The target was a phage transcriptional regulator of the ArpU family from Bacillota, with the sequence: MDYMELFEPVDEVQTARNVRNFFNKDLDKLLRMANEVPSFLRSPVIDDMPKSPSFKNGSEEILVNHFESKSYIAKNILIGVSKALNNCRLIHKQILIAKYLDDMYDWQIMQRLNYEKTRYAELKVNALNEFADRLEVQPDCPNLHVYIKKNGNQTEN

Its binding site comprised an extended strand, neighboring helices and a loop near the C-terminus. The starting design was a 92-residue minibinder with the sequence: DNFDKVRARLILERDGGITTATVTFEPRAPEYVQIARNSAEKVEKRVKEKFPDLSVSLSREGDKAIVKIIGPIGGLILVSIVEIILDVLSEN

Predicted complex (target, then binder):
């Protein structure tokens, strides 16, 4: 049994770039679509949001209309984003919340956490990659990973 | 537009990392059956074009036109599929 290669290799740098783009571009669109504010994502009360009835038999029905269908889908994505953030290692969660929800500059976060620039940059890439891992397992959330391909092409977009 | 002529529903069935998204276009009256079919054809074509890695097929069940979309369909892809459905129904 060859158990050592159970996981497809990830391009960590490009994955981190996708996660940054998600936080910087897609998250704001999702918040507007769901009519939510950024604090929705960091509040512990998010874990009390009702989401289980929609999935109790493995199927879900959505009436397609202009006002409700997209908001419902966006809200479910945001619940998954909140769970992914809260499930990250503490240091990774602290960096991501400070950077993307509290809008702190990197130098402020580095100073608060007492890390040199190089170490902070490594931690940030690791935090972004853990977030991608945690997000992938959320039922409505995108897979932000970029995988290493043998042919040089990564993934088709 | 065709919202008063065709009702669109999206049924999601998730099994691990694979989602089956079934879009049904139900005509609200028998004279709208062809509009439902045309809407389904447009949605199938546009979903295939935008997401070529997804499996997309057309079928019919009585007067309903059905687009079945299978693959790793997360919420962002679902938003895009809903936007396509809304755009198609808004035409004409």
């Amino acid at each position: 049994m060859d158990y050592m290669e159970l996981f497809e290799p990830v391009d960590e740098v490009q994955t981190a770039r996708n996660v940054r783009n998600f936080f910087n571009k897609d998250l704001d669109k999702l918040l507007r679509m769901a009519n939510e504010v950024p604090s929705f994502l960091r509040s512990p009360v998010i874990d009390d949001m009702p989401k289980s009835p929609s999935f109790k038999n493995g199927s879900e029905e959505i009436l397609v209309n202009h006002f409700e269908s997209k908001s419902y889908i966006a809200k479910n994505i945001l619940i998954g984003v909140s769970k992914a953030l809260n499930n990250c290692r503490l240091i990774h969660k602290q960096i991501l919340i400070a950077k993307y929800l509290d809008d702190m500059y990197d130098w402020q976060i580095m100073q608060r956490l007492n890390y040199e620039k190089t170490r902070y940059a490594e931690l940030k890439v690791n935090a972004l990659n853990e977030f991608a891992d945690r997000l992938e397992v959320q039922p409505d959330c995108p897979n932000l990973h970029v995988y290493i391909k043998k042919n040089g092409n990564q993934t088709e977009n | 537009d065709n919202f008063d002529k065709v009702r669109a529903r999206l049924i999601l069935e998730r099994d691990g990392g694979i989602t089956t998204a079934t879009v049904t276009f139900e005509p609200r009256a028998p004279e709208y059956v062809q509009i439902a079919r045309n809407s389904a054809e447009k949605v199938e074509k546009r979903v295939k074009e935008k997401f070529p890695d997804l499996s997309v097929s057309l079928s019919r069940e009585g007067d309903k036109a059905i687009v079945k979309i299978i693959g790793p369909i997360g919420g962002l892809i679902l938003v895009s599929i809903v936007e396509i459905i809304l755009d198609v129904l808004s035409e004409n």

All structures and binding outcomes described here were computed rather than measured.

Strand 1 of the starting binder paired through backbone hydrogen bonds with the target segment from G58 to V64. Binder helix 2 lay against target residues including L30, M33, K70, I73 and I77, and began beside the target loop from P139 to N143. Each candidate was made from, and compared with, the best design at that point, termed the template. All mutations refer to the binder.

Predicted binding after R14L was far worse than that of the template. In strand 1, R14 had formed a salt bridge with target D140 and a backbone hydrogen bond with target G58. The leucine candidate could not be placed reliably on the target, plausibly because it lacked the charge that had linked the strand to the acidic loop.

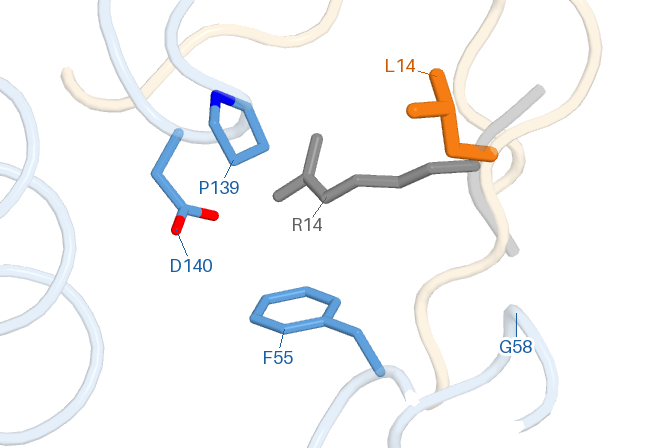
R14L overlaid on the template pose near target F55, G58, P139 and D140, with the old side chain in gray, the new one in orange and target residues in blue. Only one of the repeated predictions is pictured each time, with dashes for its possible hydrogen bonds; only those that persist from model to model count as bonds in the text.

As a result of V82K, computed affinity decreased sharply. V82, in helix 2, had rested against target K70, whereas the mutant had no dependable binding mode. A long, positively charged side chain beside a target lysine may have caused both crowding and repulsion.

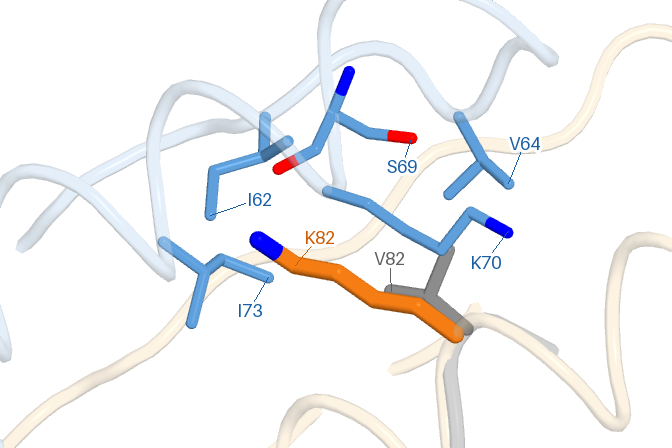
V82K overlaid on the template pose, with target I62, V64, S69, K70 and I73.

Against the target, the I85E candidate was predicted to perform worse than the template. I85 had provided a nonpolar contact between helix 2 and target V64. With glutamate the bound arrangement was uncertain, consistent with the cost of removing water from a carboxylate next to a hydrocarbon side chain.

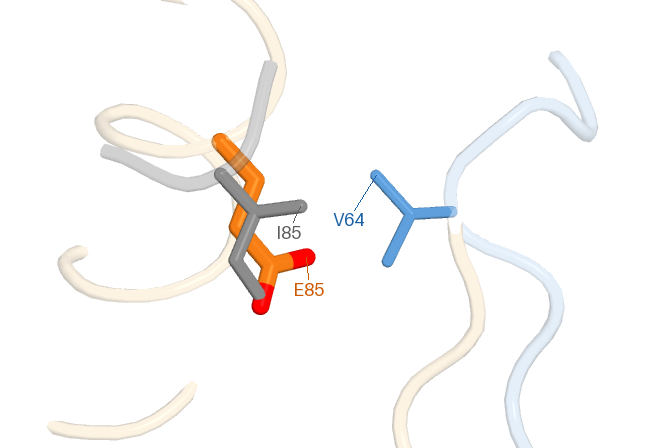
I85E beside target V64.

The binder was next modified by G74D, and its predicted affinity rose substantially. G74, in the loop before helix 2, had only grazed target D140. The aspartate packed against target P142, while binder L76 lost contact with target I77. The added packing may have helped, and aspartate often stabilizes the start of a helix by accepting hydrogen bonds from exposed backbone amides, although such capping was not established here. This candidate became the template.

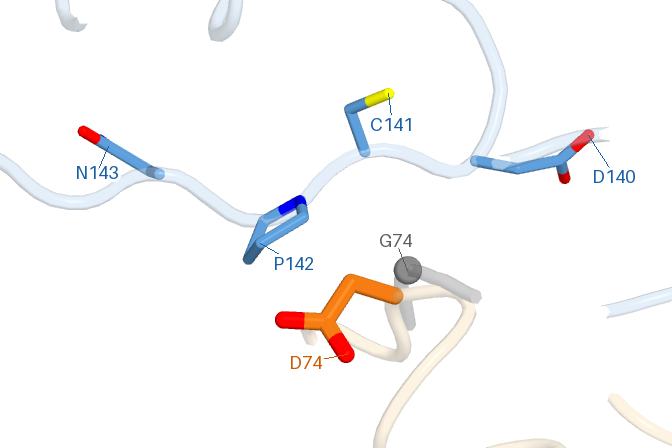
G74D with target D140, C141, P142 and N143.

The modelling suggested that I11Y probably made no real difference to affinity. Both isoleucine and tyrosine lay against target E61 from strand 1, although binder E13 no longer met target S59 in the mutant. The aromatic ring found no additional partner, and the template was kept.

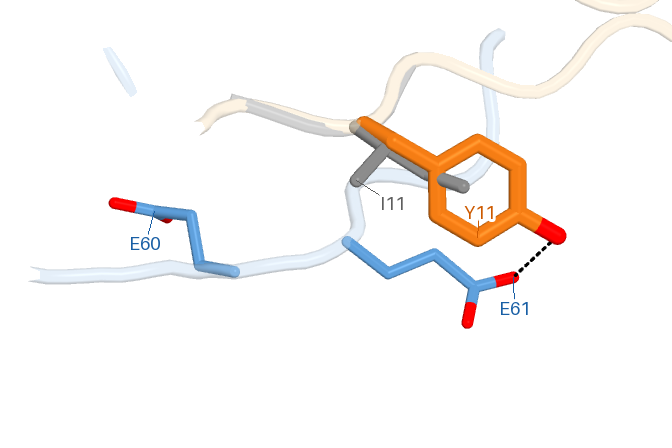
I11Y alongside target E60 and E61.

Modelled binding after R14M was much weaker than that of the template. Methionine could not reproduce the salt bridge from R14 to target D140, and no credible complex emerged. Since flexible methionine and branched leucine both fared poorly, the missing positive charge was the simplest shared explanation.

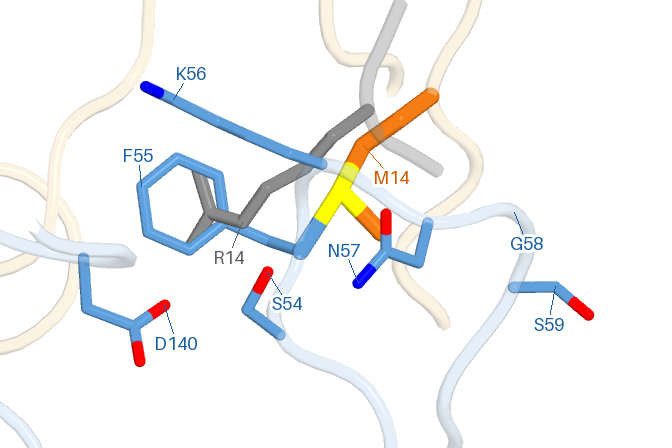
R14M with target S54 through S59 and D140.

As a result of A8W, expected affinity dropped steeply. In strand 1, A8 had both hydrogen-bonded to the backbone of target V64 and packed against that residue. The tryptophan candidate had no well-defined position on the target, suggesting that an indole ring could not fit where a methyl group had allowed close pairing.

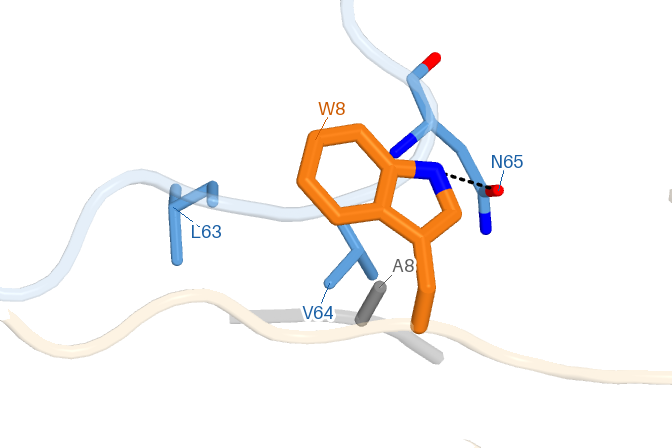
A8W near target L63, V64 and N65.

In the predictions, the E13D candidate performed on par with the template and was not carried forward. E13, in strand 1, had leaned on target S59, whereas the shorter aspartate only skimmed target G58 and S59. With the charge preserved, that packing appeared to contribute little.

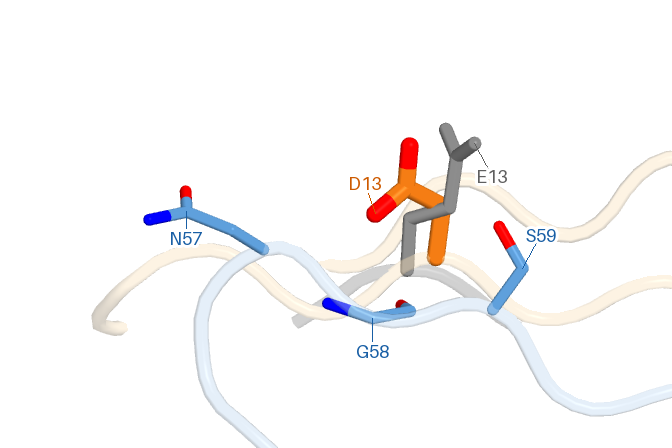
E13D with target N57, G58 and S59.

When the binder was modified by G75N, its computed affinity fell. G75, at the start of helix 2, had made a backbone hydrogen bond with target D140. Asparagine kept it and added packing against target I73, I77 and D140. Elsewhere, binder E83 gained a salt bridge with target K29, and binder L86 exchanged target H66 for K70. These contacts did not explain the decline, although partial burial of a polar amide may have been costly.

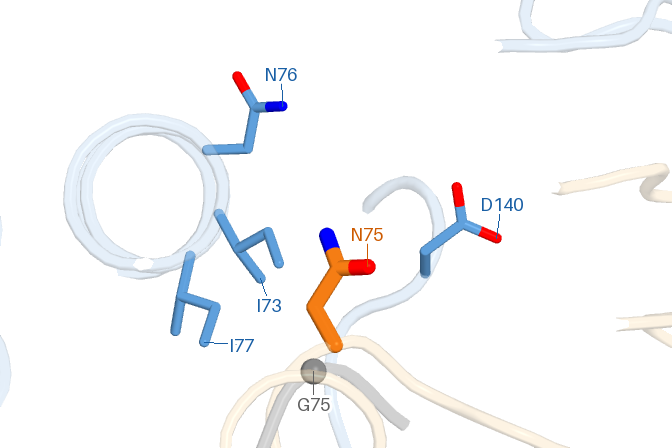
G75N among target I73, N76, I77 and D140.

For L78K, the calculations indicated a probable loss of affinity. L78, in helix 2, had packed against target I73. Lysine retained that contact, reached target I62 and formed salt bridges with target E60 and D140. Binder G16 also gained a backbone hydrogen bond to target N57, binder E83 switched its salt bridge from target K70 to K29, and binder L86 traded target H66 for K70. The new ion pairs perhaps failed to repay the cost of placing a charge between isoleucines.

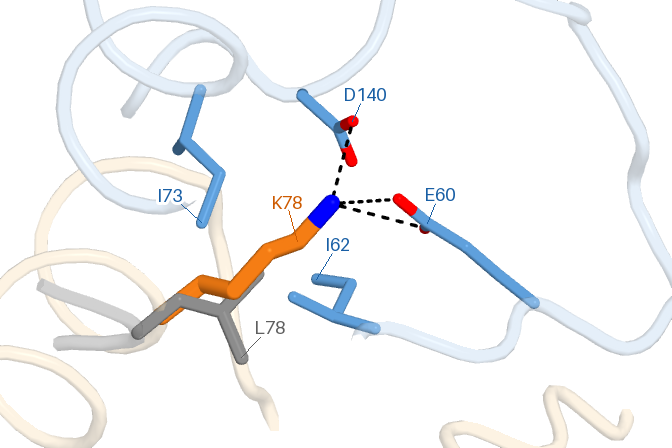
L78K with target E60, I62, I73 and D140.

Predicted binding after V79L was better than that of the template. From helix 2, V79 had contacted target M33 and I73, and leucine engaged target K70 as well. Binder L86 also gained contact with K70, while binder V82 and E83 lost theirs, including the E83 salt bridge. The longer nonpolar side chain probably filled the space against the target helices more fully, and leucine generally suits a helix better than valine. G74D+V79L became the template.

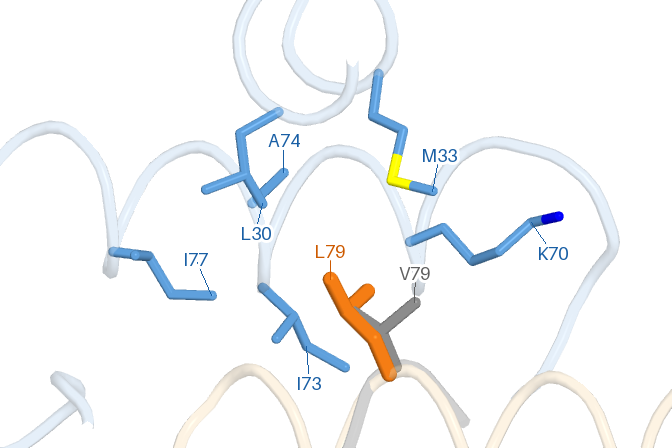
V79L among target L30, M33, K70, I73, A74 and I77.

As a result of L86N, modelled affinity decreased. L86, late in helix 2, had covered target V64, N65, H66 and K70, but asparagine made only marginal contact with V64 and K70. Binder R14 also lost a hydrogen bond to the backbone of target P139. The smaller, polar side chain apparently left this edge of the interface underpacked.

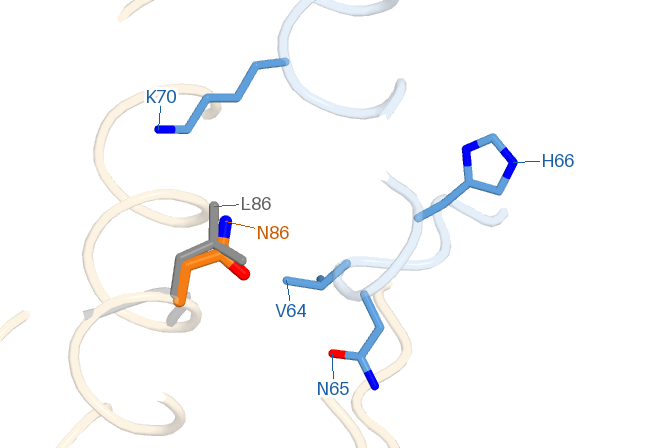
L86N with target V64, N65, H66 and K70.

Against the target, the L10Y candidate was predicted to perform far worse than the template. L10, in the middle of strand 1, had joined target I62 through both a backbone hydrogen bond and packing. No trustworthy placement was obtained with tyrosine, whose rigid ring and hydroxyl may have been ill suited to this aliphatic patch.

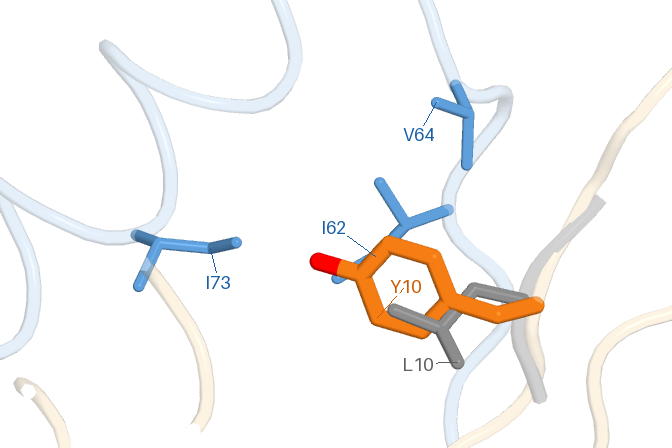
L10Y overlaid on the template pose, with target I62, V64 and I73.

The binder was then modified by L76A, and its expected affinity fell markedly. L76 had extended from helix 2 to target F22, L30, I77 and P142, whereas alanine scarcely reached I77. Shortening the side chain likely vacated a hydrophobic pocket between the target helices and loop.

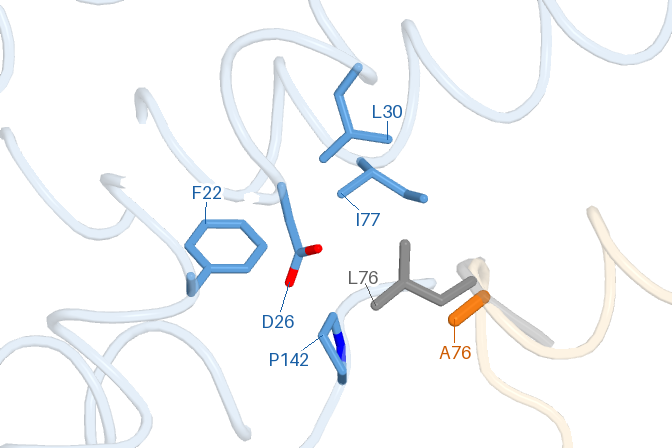
L76A with target F22, D26, L30, I77 and P142.

For L79T, the prediction pointed to a large loss of affinity. L79, in helix 2, had packed against target M33, K70 and I73, but threonine yielded no reliable interface. Threonine is shorter than leucine, but because it resembles the previously tolerated valine in size, its hydroxyl was probably a further liability in this largely nonpolar patch.

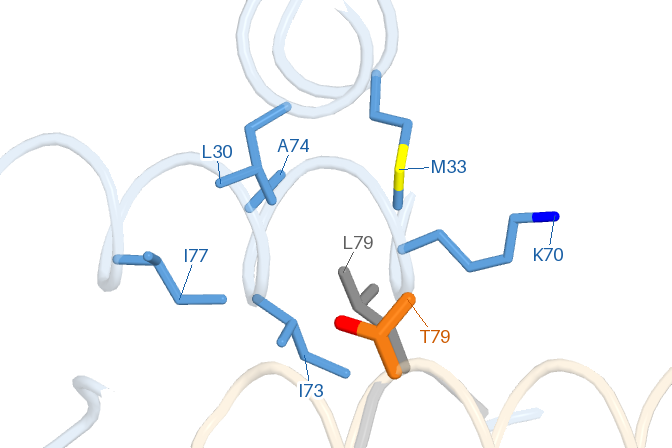
L79T among target L30, M33, K70, I73, A74 and I77.

Computed binding after A8L was far worse than that of the template. A8 had supplied a backbone hydrogen bond and packing with target V64, whereas the mutant's placement was uncertain. Leucine, like tryptophan, is hydrophobic but larger than alanine, so limited space was the likeliest constraint at this strand position.

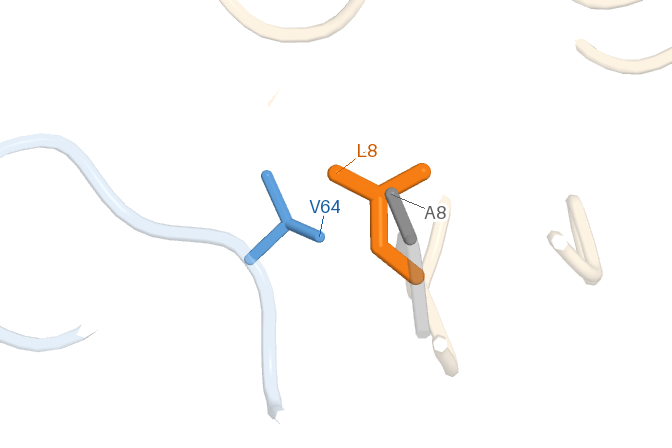
A8L overlaid on the template pose, with target V64.

As a result of L12P, predicted affinity increased greatly. In strand 1, L12 had packed against target E60 and hydrogen-bonded to its backbone. Proline lost that bond but contacted both target E60 and I62, and binder R14 gained a salt bridge with E60. Contacts from binder E13, R14 and L86 to target S59, P139 and K70, respectively, disappeared. The ring may have fixed the backbone in a shape that positioned R14 well. This mutation was retained.

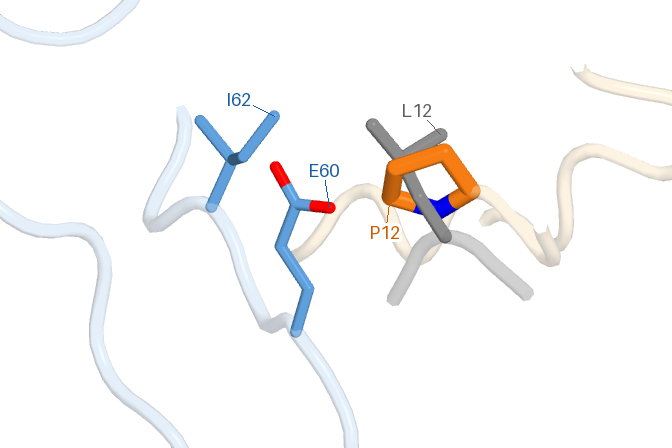
L12P with target E60 and I62.

The best design, G74D+V79L+L12P, was predicted to bind far better than the start, with a confidently modelled interface. Its sequence was: DNFDKVRARLIPERDGGITTATVTFEPRAPEYVQIARNSAEKVEKRVKEKFPDLSVSLSREGDKAIVKIIGPIDGLILLSIVEIILDVLSEN

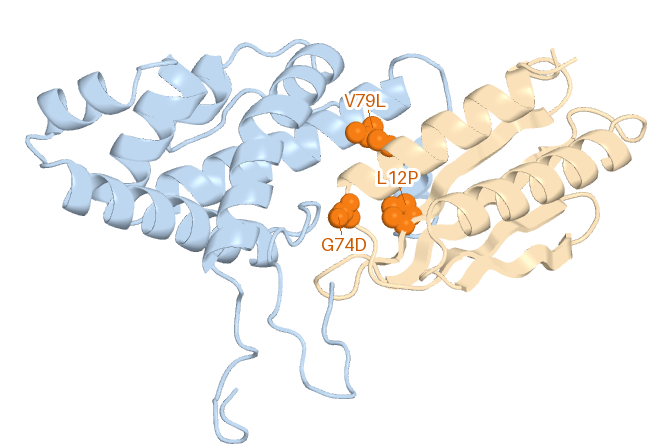
The final complex, with the target in pale blue, the binder in pale orange and the mutated side chains as orange spheres.

The predictions favored a binder strand with a small A8 at target V64, an aliphatic L10 at target I62, proline at position 12 and a positive R14 at target E60 and D140. They also favored binder D74 and G75 beside target P142 and D140, followed by a nonpolar helical face of binder L76, L78, L79, V82, I85 and L86. Binder positions 11 and 13 tolerated the mutations tried. The predictions argued against bulk at position 8, tyrosine at 10, loss of charge at 14, asparagine at 75, truncation at 76, and polar or charged residues on the nonpolar face.